User: The target is a type II secretion system F family protein from Vibrio.

Target sequence: MKTTTPQLKNFRWKGVNSSGKKTSGQTLAMSEIEVRERLDAQHIKIKKLKKSSISFLTKLSHRVKGKDITVFTRQISTMLVTGVPLVQALKLVSDNHKKAEMKSILMSVTRAVEAGTPMSKAMRTASNHFDPLYTDLIATGEQSGNLAEVSERVATNREKNEQLRAKMIK

Starting binder: DILFILAQMYLILSNIYAFLQDKGGGLSEDMKREIREILKAIKDEIDRVEEKIKKSSEDSKGDKKFLKFVKKLLERVEEELDKN

Here is the predicted structure of the unmutated complex.
Amino acid sequence: MKTTTPQLKNFRWKGVNSSGKKTSGQTLAMSEIEVRERLDAQHIKIKKLKKSSISFLTKLSHRVKGKDITVFTRQISTMLVTGVPLVQALKLVSDNHKKAEMKSILMSVTRAVEAGTPMSKAMRTASNHFDPLYTDLIATGEQSGNLAEVSERVATNREKNEQLRAKMIK
Amino acid sequence: DILFILAQMYLILSNIYAFLQDKGGGLSEDMKREIREILKAIKDEIDRVEEKIKKSSEDSKGDKKFLKFVKKLLERVEEELDKN
């Protein structure tokens, strides 16, 4: 039995930019909808969009790891603690993320939260990289109005565990 | 506006910090120079933001707190860069 998450795909596209000039490119994404959303944000009107394959090595280089979740959690918690609204913080992190898988996950979370879904539920739906313990802790912070504090604690605990693991390997 | 600028500086520093920790060494001199140029630009922007906060007569506790986080992370990035 396969354990699957939505896989990265390469999308070749052709369109017209805001200057009226023809443009084309390739975008790594989880879905066609994500590609259309990203190109629309760049003011590119798509004329053609076609899925193509990507190499296994390329997929691995864009795969989310546990450290990516830890860095994300620290970034969000710091922004929340200082008063950045959650949706704005999510957009800032997702817009600047380099790994296609993580960017896709965070865009999905952001979209759901904008639509009124609790962040914990949005995370659960978006990816198994947010495990049940993680999302349960986030849910607790949401219910108590202490999301900034709880996310800070989660970030700290994850950072400590990663430091401890690094020492054990040495 | 100030909060947004602080958030962007924090993200840049956080990503540099994570990158340096992943490398553990082996940075080229060109790469170190580029990072130091980015850090200098961030230091200059911190000075501008600090001046804006001083000119504001309004309550700026959140801005000051975030600026403290940014400055602290900058120090950590500089320390990590010196280890490489």
């Amino acid at each position: 039995m396969k354990t699957t998450t939505p896989q990265l795909k390469n999308f070749r596209w052709k369109g017209v930019n805001s200057s009226g000039k023809k443009t084309s490119g390739q975008t790594l994404a989880m879905s066609e909808i994500e590609v259309r959303e990203r190109l629309d944000a760049q003011h590119i009107k798509i004329k053609k969009l076609k899925k193509s394959s990507i190499s296994f090595l390329t997929k691995l280089s864009h795969r989310v790891k546990g450290k990516d979740i830890t860095v994300f959690t620290r970034q969000i918690s710091t922004m929340l603690v200082t008063g950045v609204p959650l949706v704005q913080a999510l957009k800032l992190v997702s817009d600047n993320h380099k790994k296609a898988e993580m960017k896709s996950i965070l865009m999905s979370v952001t979209r759901a939260v904008e639509a009124g879904t609790p962040m914990s539920k949005a995370m659960r739906t978006a990816s198994n990289h947010f495990d049940p313990l993680y999302t349960d802790l986030i849910a607790t912070g949401e219910q108590s109005g202490n999301l900034a504090e709880v996310s800070e604690r989660v970030a700290t605990n994850r950072e400590k565990n990663e430091q401890l693991r690094a020492k054990m390997i040495k | 506006d100030i909060l947004f600028i602080l958030a962007q500086m924090y993200l840049i520093l956080s990503n540099i910090y994570a990158f340096l920790q992943d490398k553990g060494g082996g940075l080229s001199e060109d790469m170190k120079r580029e990072i130091r140029e980015i850090l200098k630009a961030i230091k200059d922007e911190i000075d501008r933001v600090e001046e804006k906060i001083k000119k504001s007569s309004e309550d700026s506790k959140g801005d000051k707190k975030f600026l403290k986080f940014v400055k602290k992370l900058l120090e950590r990035v500089e320390e990590e860069l010196d280890k490489n």

Reply: Every structure and binding outcome here comes from computation rather than experiment.

User: Is this binder improved by D22E/G62W?

Reply: It appears not; predicted binding worsens. E22 lengthens an acidic side chain in helix 1, and W62 adds bulk to helix 3. Neither design docks convincingly, so contacts cannot explain the drop. The starting binder remains the template, the best design so far.

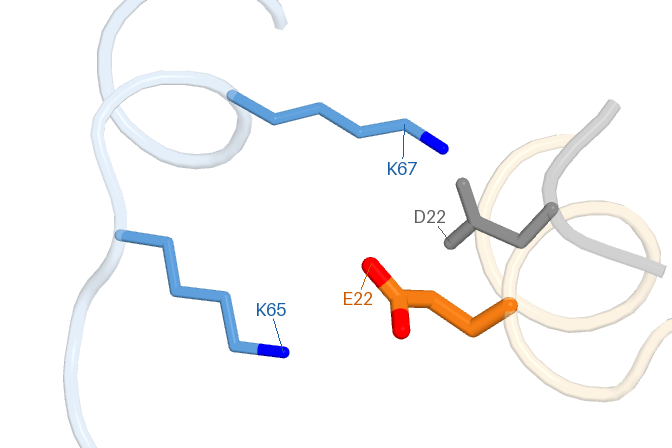
D22E near target K65 and K67, with the old side chain gray, the new orange and target residues blue. In every panel, a dashed line is a polar contact in that particular model; the text goes by what most predictions agree on, which may be fewer bonds.

User: Does K65E tend to improve or spoil binding?

Reply: It tends to spoil it, as modelled. The mutation reverses a charge on binder helix 3, but without a reliable pose the cause is unclear.

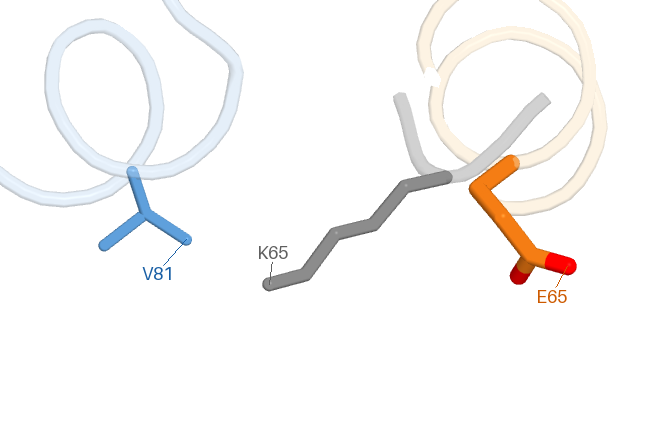
Binder K65E beside target V81.

User: Can the Y10F variant out-bind the template?

Reply: No, it is predicted to fall short. This helix 1 ring loses its hydrogen-bonding hydroxyl, though docking is too uncertain to identify a partner.

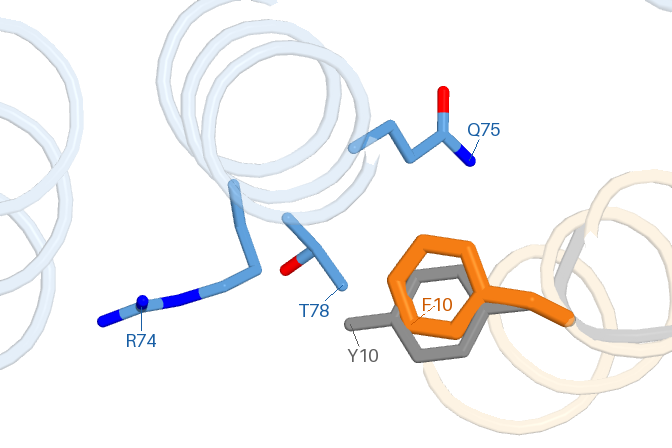
Y10F, overlaid on the new pose, with target R74, Q75 and T78.

User: So if I introduce S14P/Q21K, does binding go down?

Reply: Yes, computed binding drops. Proline may disrupt helix 1, but lysine also adds a charge there, and no trustworthy pose distinguishes their effects.

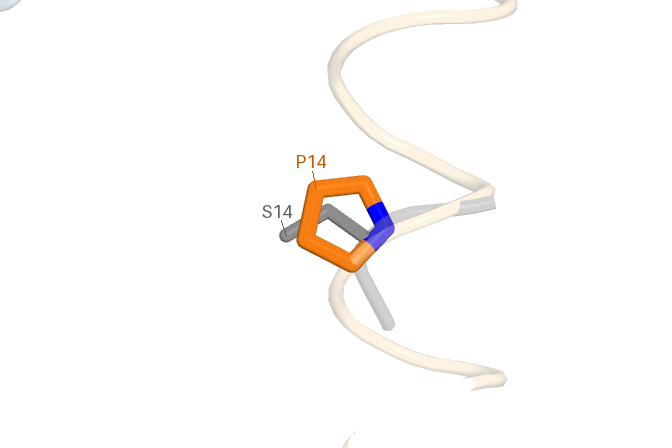
S14P, overlaid on the new pose, with no target residue nearby.

User: Is the binder improved by D22E alone?

Reply: It appears not; predicted binding barely changes and docking stays uncertain. That suggests G62W was the liability in the earlier pair. The template stays.

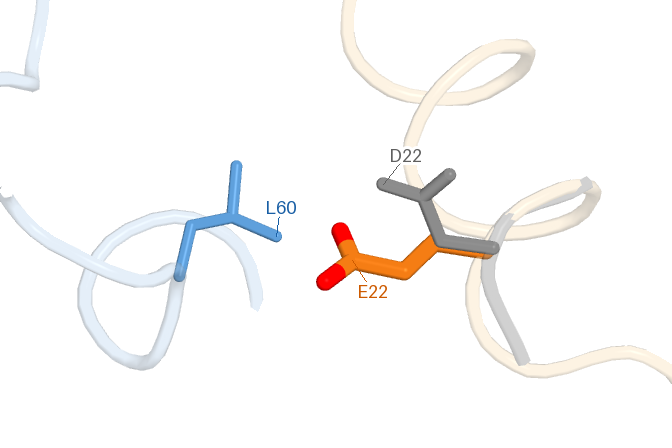
D22E, overlaid on the new pose, near target L60.

User: Does N15V/F66Y help or hurt?

Reply: It is expected to hurt. Helix 1 loses a polar amide and helix 3 gains a hydroxyl, with no dependable contacts to explain the result.

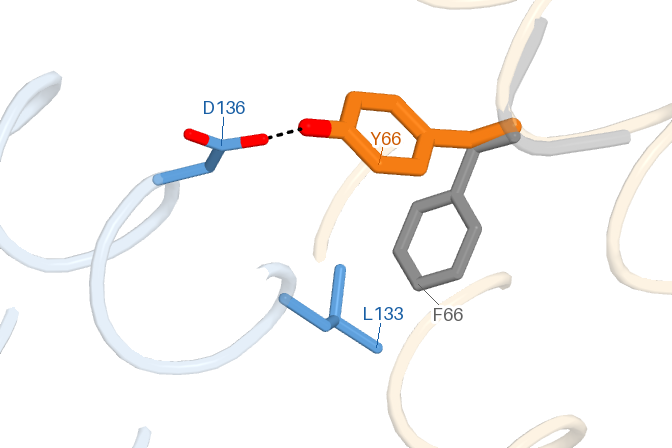
F66Y, overlaid on the new pose, near target L133 and D136.

User: Can D22E/F66L out-bind the template?

Reply: Yes, it is predicted to, and it becomes the template. A credible pose emerges, with binder L66 resting against target T82 and E22 making no lasting contact. Since D22E alone was neutral, F66L probably drives the gain; leucine may fit around the threonine better than a rigid ring.

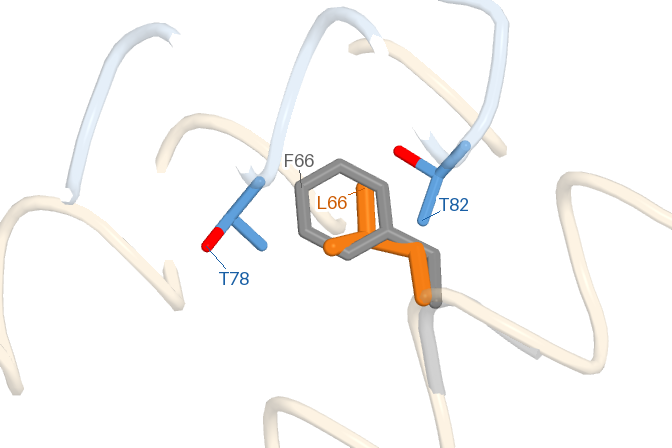
F66L, overlaid on the new pose, with target T78 and T82.

User: If I introduce A41T, does binding go down?

Reply: No, it holds roughly steady in the model. On helix 2, threonine keeps alanine's contact with target T27 and adds L28. Binder Q8, E34 and E37 gain hydrogen bonds too, yet these bring no clear benefit, and the mutation is not kept.

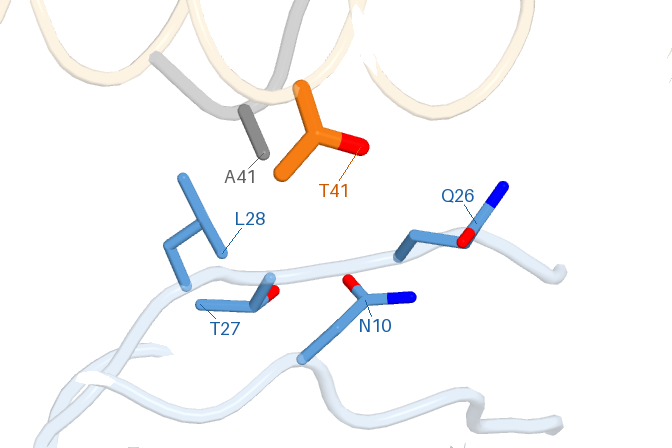
A41T with target N10, Q26, T27 and L28.

User: Is the binder improved by L11V?

Reply: It appears so, with a large predicted gain. On helix 1, leucine touched target Q75, M79, L92 and V93; valine touches M79 and N96. Binder Y10 now meets target Q75, binder I5 meets target L8, and binder N15 hydrogen-bonds to the target's N96 backbone. The shorter side chain plausibly lets the helix settle closer. This is the new template.

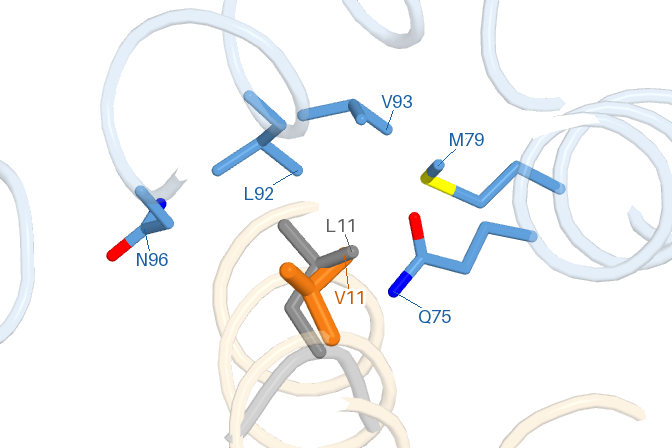
L11V among target Q75, M79, L92, V93 and N96.

User: Does E45Q/L66K improve or spoil binding?

Reply: It spoils predicted binding badly, and the pose becomes unreliable. E45, on helix 2, lay against target L8 and formed a salt bridge with R38, which neutral glutamine cannot do. Lysine puts a charge where binder L66 covered target T82. Either could be responsible.

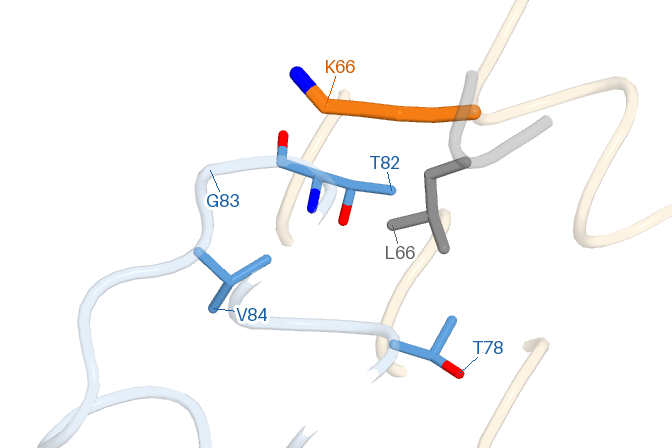
L66K, laid onto the earlier pose, with target T78, T82, G83 and V84.

User: Can Q8L/F19S out-bind the template?

Reply: Yes, by prediction it can, and both helix 1 mutations carry forward. Binder Q8 contacted target Q7, L8 and L92; leucine keeps only L92, a natural nonpolar partner. Binder F19 lay on target F56 and L57, whereas serine hydrogen-bonds to K98. The pose shifts: binder V11 gains target L92, while binder F4, I5 and I16 leave target T5, L8 and F56. Neither mutation can be credited alone.

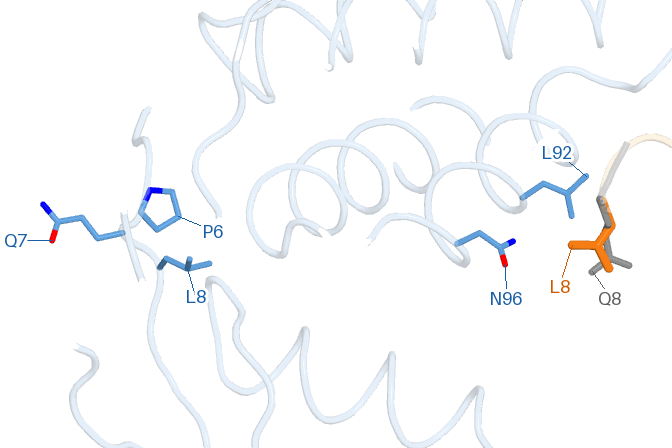
Q8L with target P6, Q7, L8, L92 and N96.

User: So if I introduce L66N, does binding go down?

Reply: Yes, modelled binding drops. Leucine sat firmly on target T82, which asparagine only grazes. Binder K65 also loses target V81 and T82, and binder S14 stops packing against Q75. A short polar side chain seems unable to anchor helix 3.

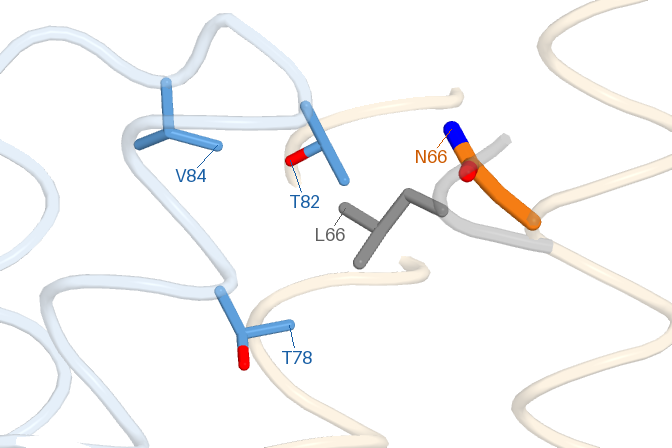
L66N with target T78, T82 and V84.

User: Is the binder improved by F4N/A7G?

Reply: It appears not; predicted binding worsens. On helix 1, asparagine hydrogen-bonds to target Q88 but gives up phenylalanine's contact with L92. Glycine hardly reaches target M79, where alanine's methyl rested. Binder V11 and K65 also lose target N96 and V81, respectively. Reduced nonpolar cover or a floppier helix could explain the loss.

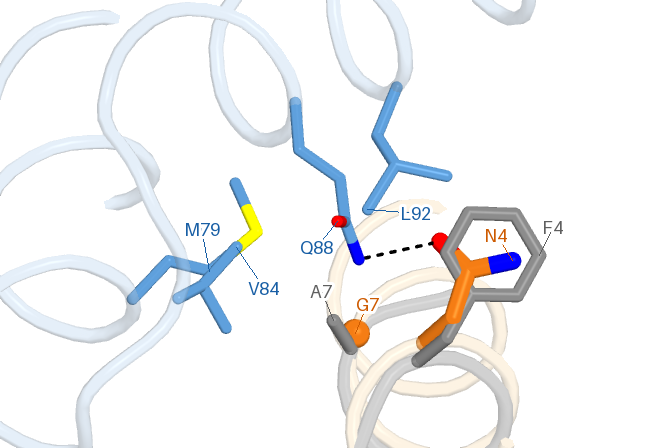
F4N/A7G with target M79, V84, Q88 and L92.

User: Does F4Y/N15Q help or hurt?

Reply: It hurts, according to the prediction. Tyrosine keeps phenylalanine's contacts with target Q88 and L92. Binder N15 hydrogen-bonded to target Q75 and the N96 backbone, but the longer glutamine lies against H97 instead, and binder S19 loses its bond to K98. The missing bonds suggest N15Q is the problem, though it is not tested alone.

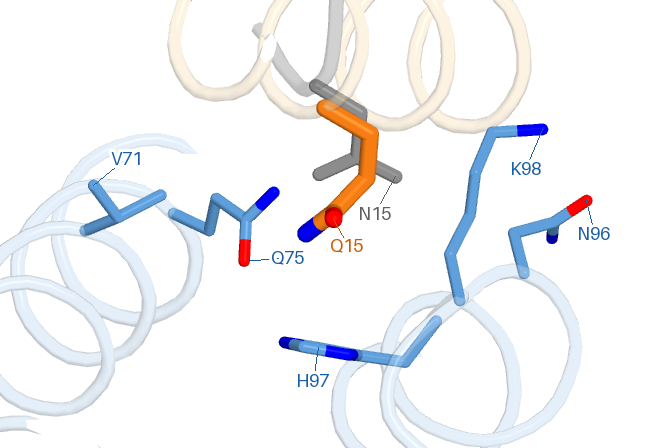
N15Q with target V71, Q75, N96, H97 and K98.

User: Can Y10H/L66F out-bind the template?

Reply: No, it is predicted to fall far short. Histidine touches target T78 and M79, losing tyrosine's hydrogen bond to T78 and its contact with Q75. Phenylalanine still meets target T82, but binder K65 leaves V81 and T82, and binder S14 loosens from Q75. The ring may crowd helix 3, though both mutations could contribute.

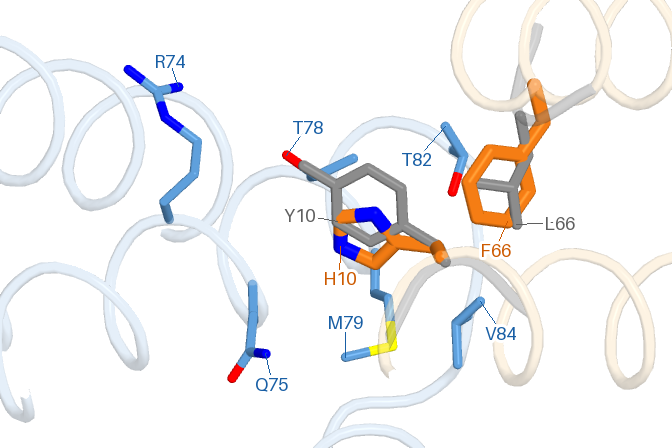
Y10H/L66F with target R74, Q75, T78, M79, T82 and V84.

User: If I introduce A7K/Q21M, does binding go down?

Reply: Yes, computed binding falls sharply, and no reliable pose remains. Binder A7 sat against target M79, a nonpolar spot probably unsuited to a long, charged lysine. Binder Q21 only brushed target K67, making A7K the likelier, though unproven, cause.

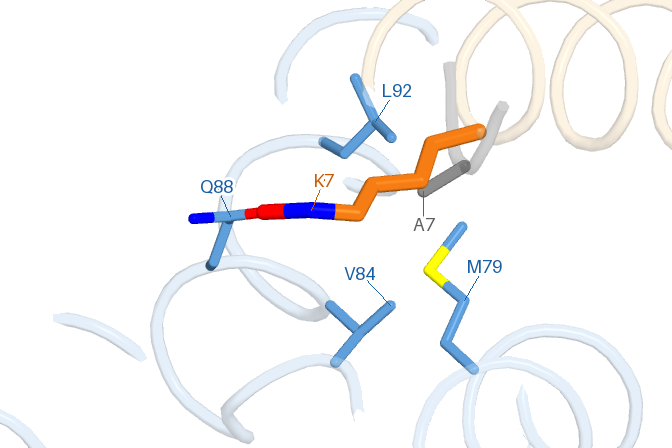
A7K with target M79, V84, Q88 and L92.

User: Is the binder improved by S14T?

Reply: It appears not; predicted binding is about the same. Threonine retains the hydroxyl and, like serine, packs against and hydrogen-bonds to target Q75, although binder Y10 loses that residue. The template keeps serine.

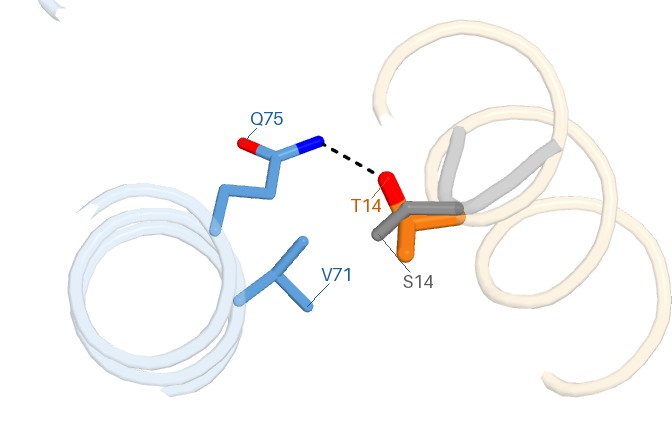
S14T with target V71 and Q75.

User: Does K65E/F69Y improve or spoil binding?

Reply: It seems to do neither in the model. On helix 3, glutamate only skims target V81 and T82, where lysine lay closely, while tyrosine preserves phenylalanine's contacts with T78 and T82. The pair is tolerated but not adopted.

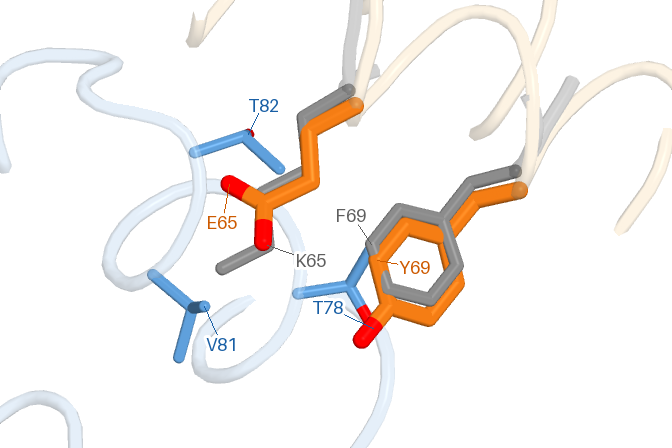
K65E/F69Y with target T78, V81 and T82.

User: Which design is best overall, and what does this target want?

Reply: The best carries Q8L/L11V/F19S/D22E/F66L. It docks confidently and is predicted to bind far better than the start.

Its sequence: DILFILALMYVILSNIYASLQEKGGGLSEDMKREIREILKAIKDEIDRVEEKIKKSSEDSKGDKKLLKFVKKLLERVEEELDKN

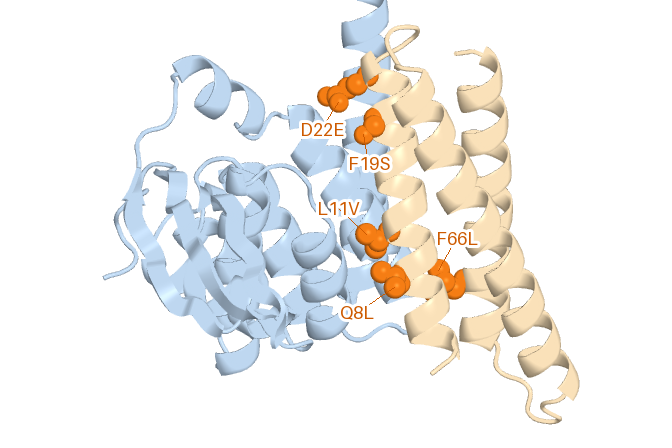
The final complex, target pale blue and binder pale orange, with mutated side chains as orange spheres.

The predictions favor nonpolar side chains from binder helix 1 over the target's M79, V84, L92 and V93: larger ones at L3, F4 and L8, and small ones at A7 and V11. Valine in place of leucine at 11 brings the clearest gain.

Polar partners line the rest. Binder Y10 hydrogen-bonds to target T78, serine or threonine at 14 to Q75, N15 to Q75 and the N96 backbone, and S19 to K98. On helix 3, the predictions favor leucine at 66 against target T82, supported by binder K65 and an aromatic ring at 69.

They disfavor asparagine at 66 and, with less certainty because the mutations come in pairs, lysine or aromatic rings at 66, lysine or glycine at 7, asparagine at 4, histidine at 10 and glutamine at 15.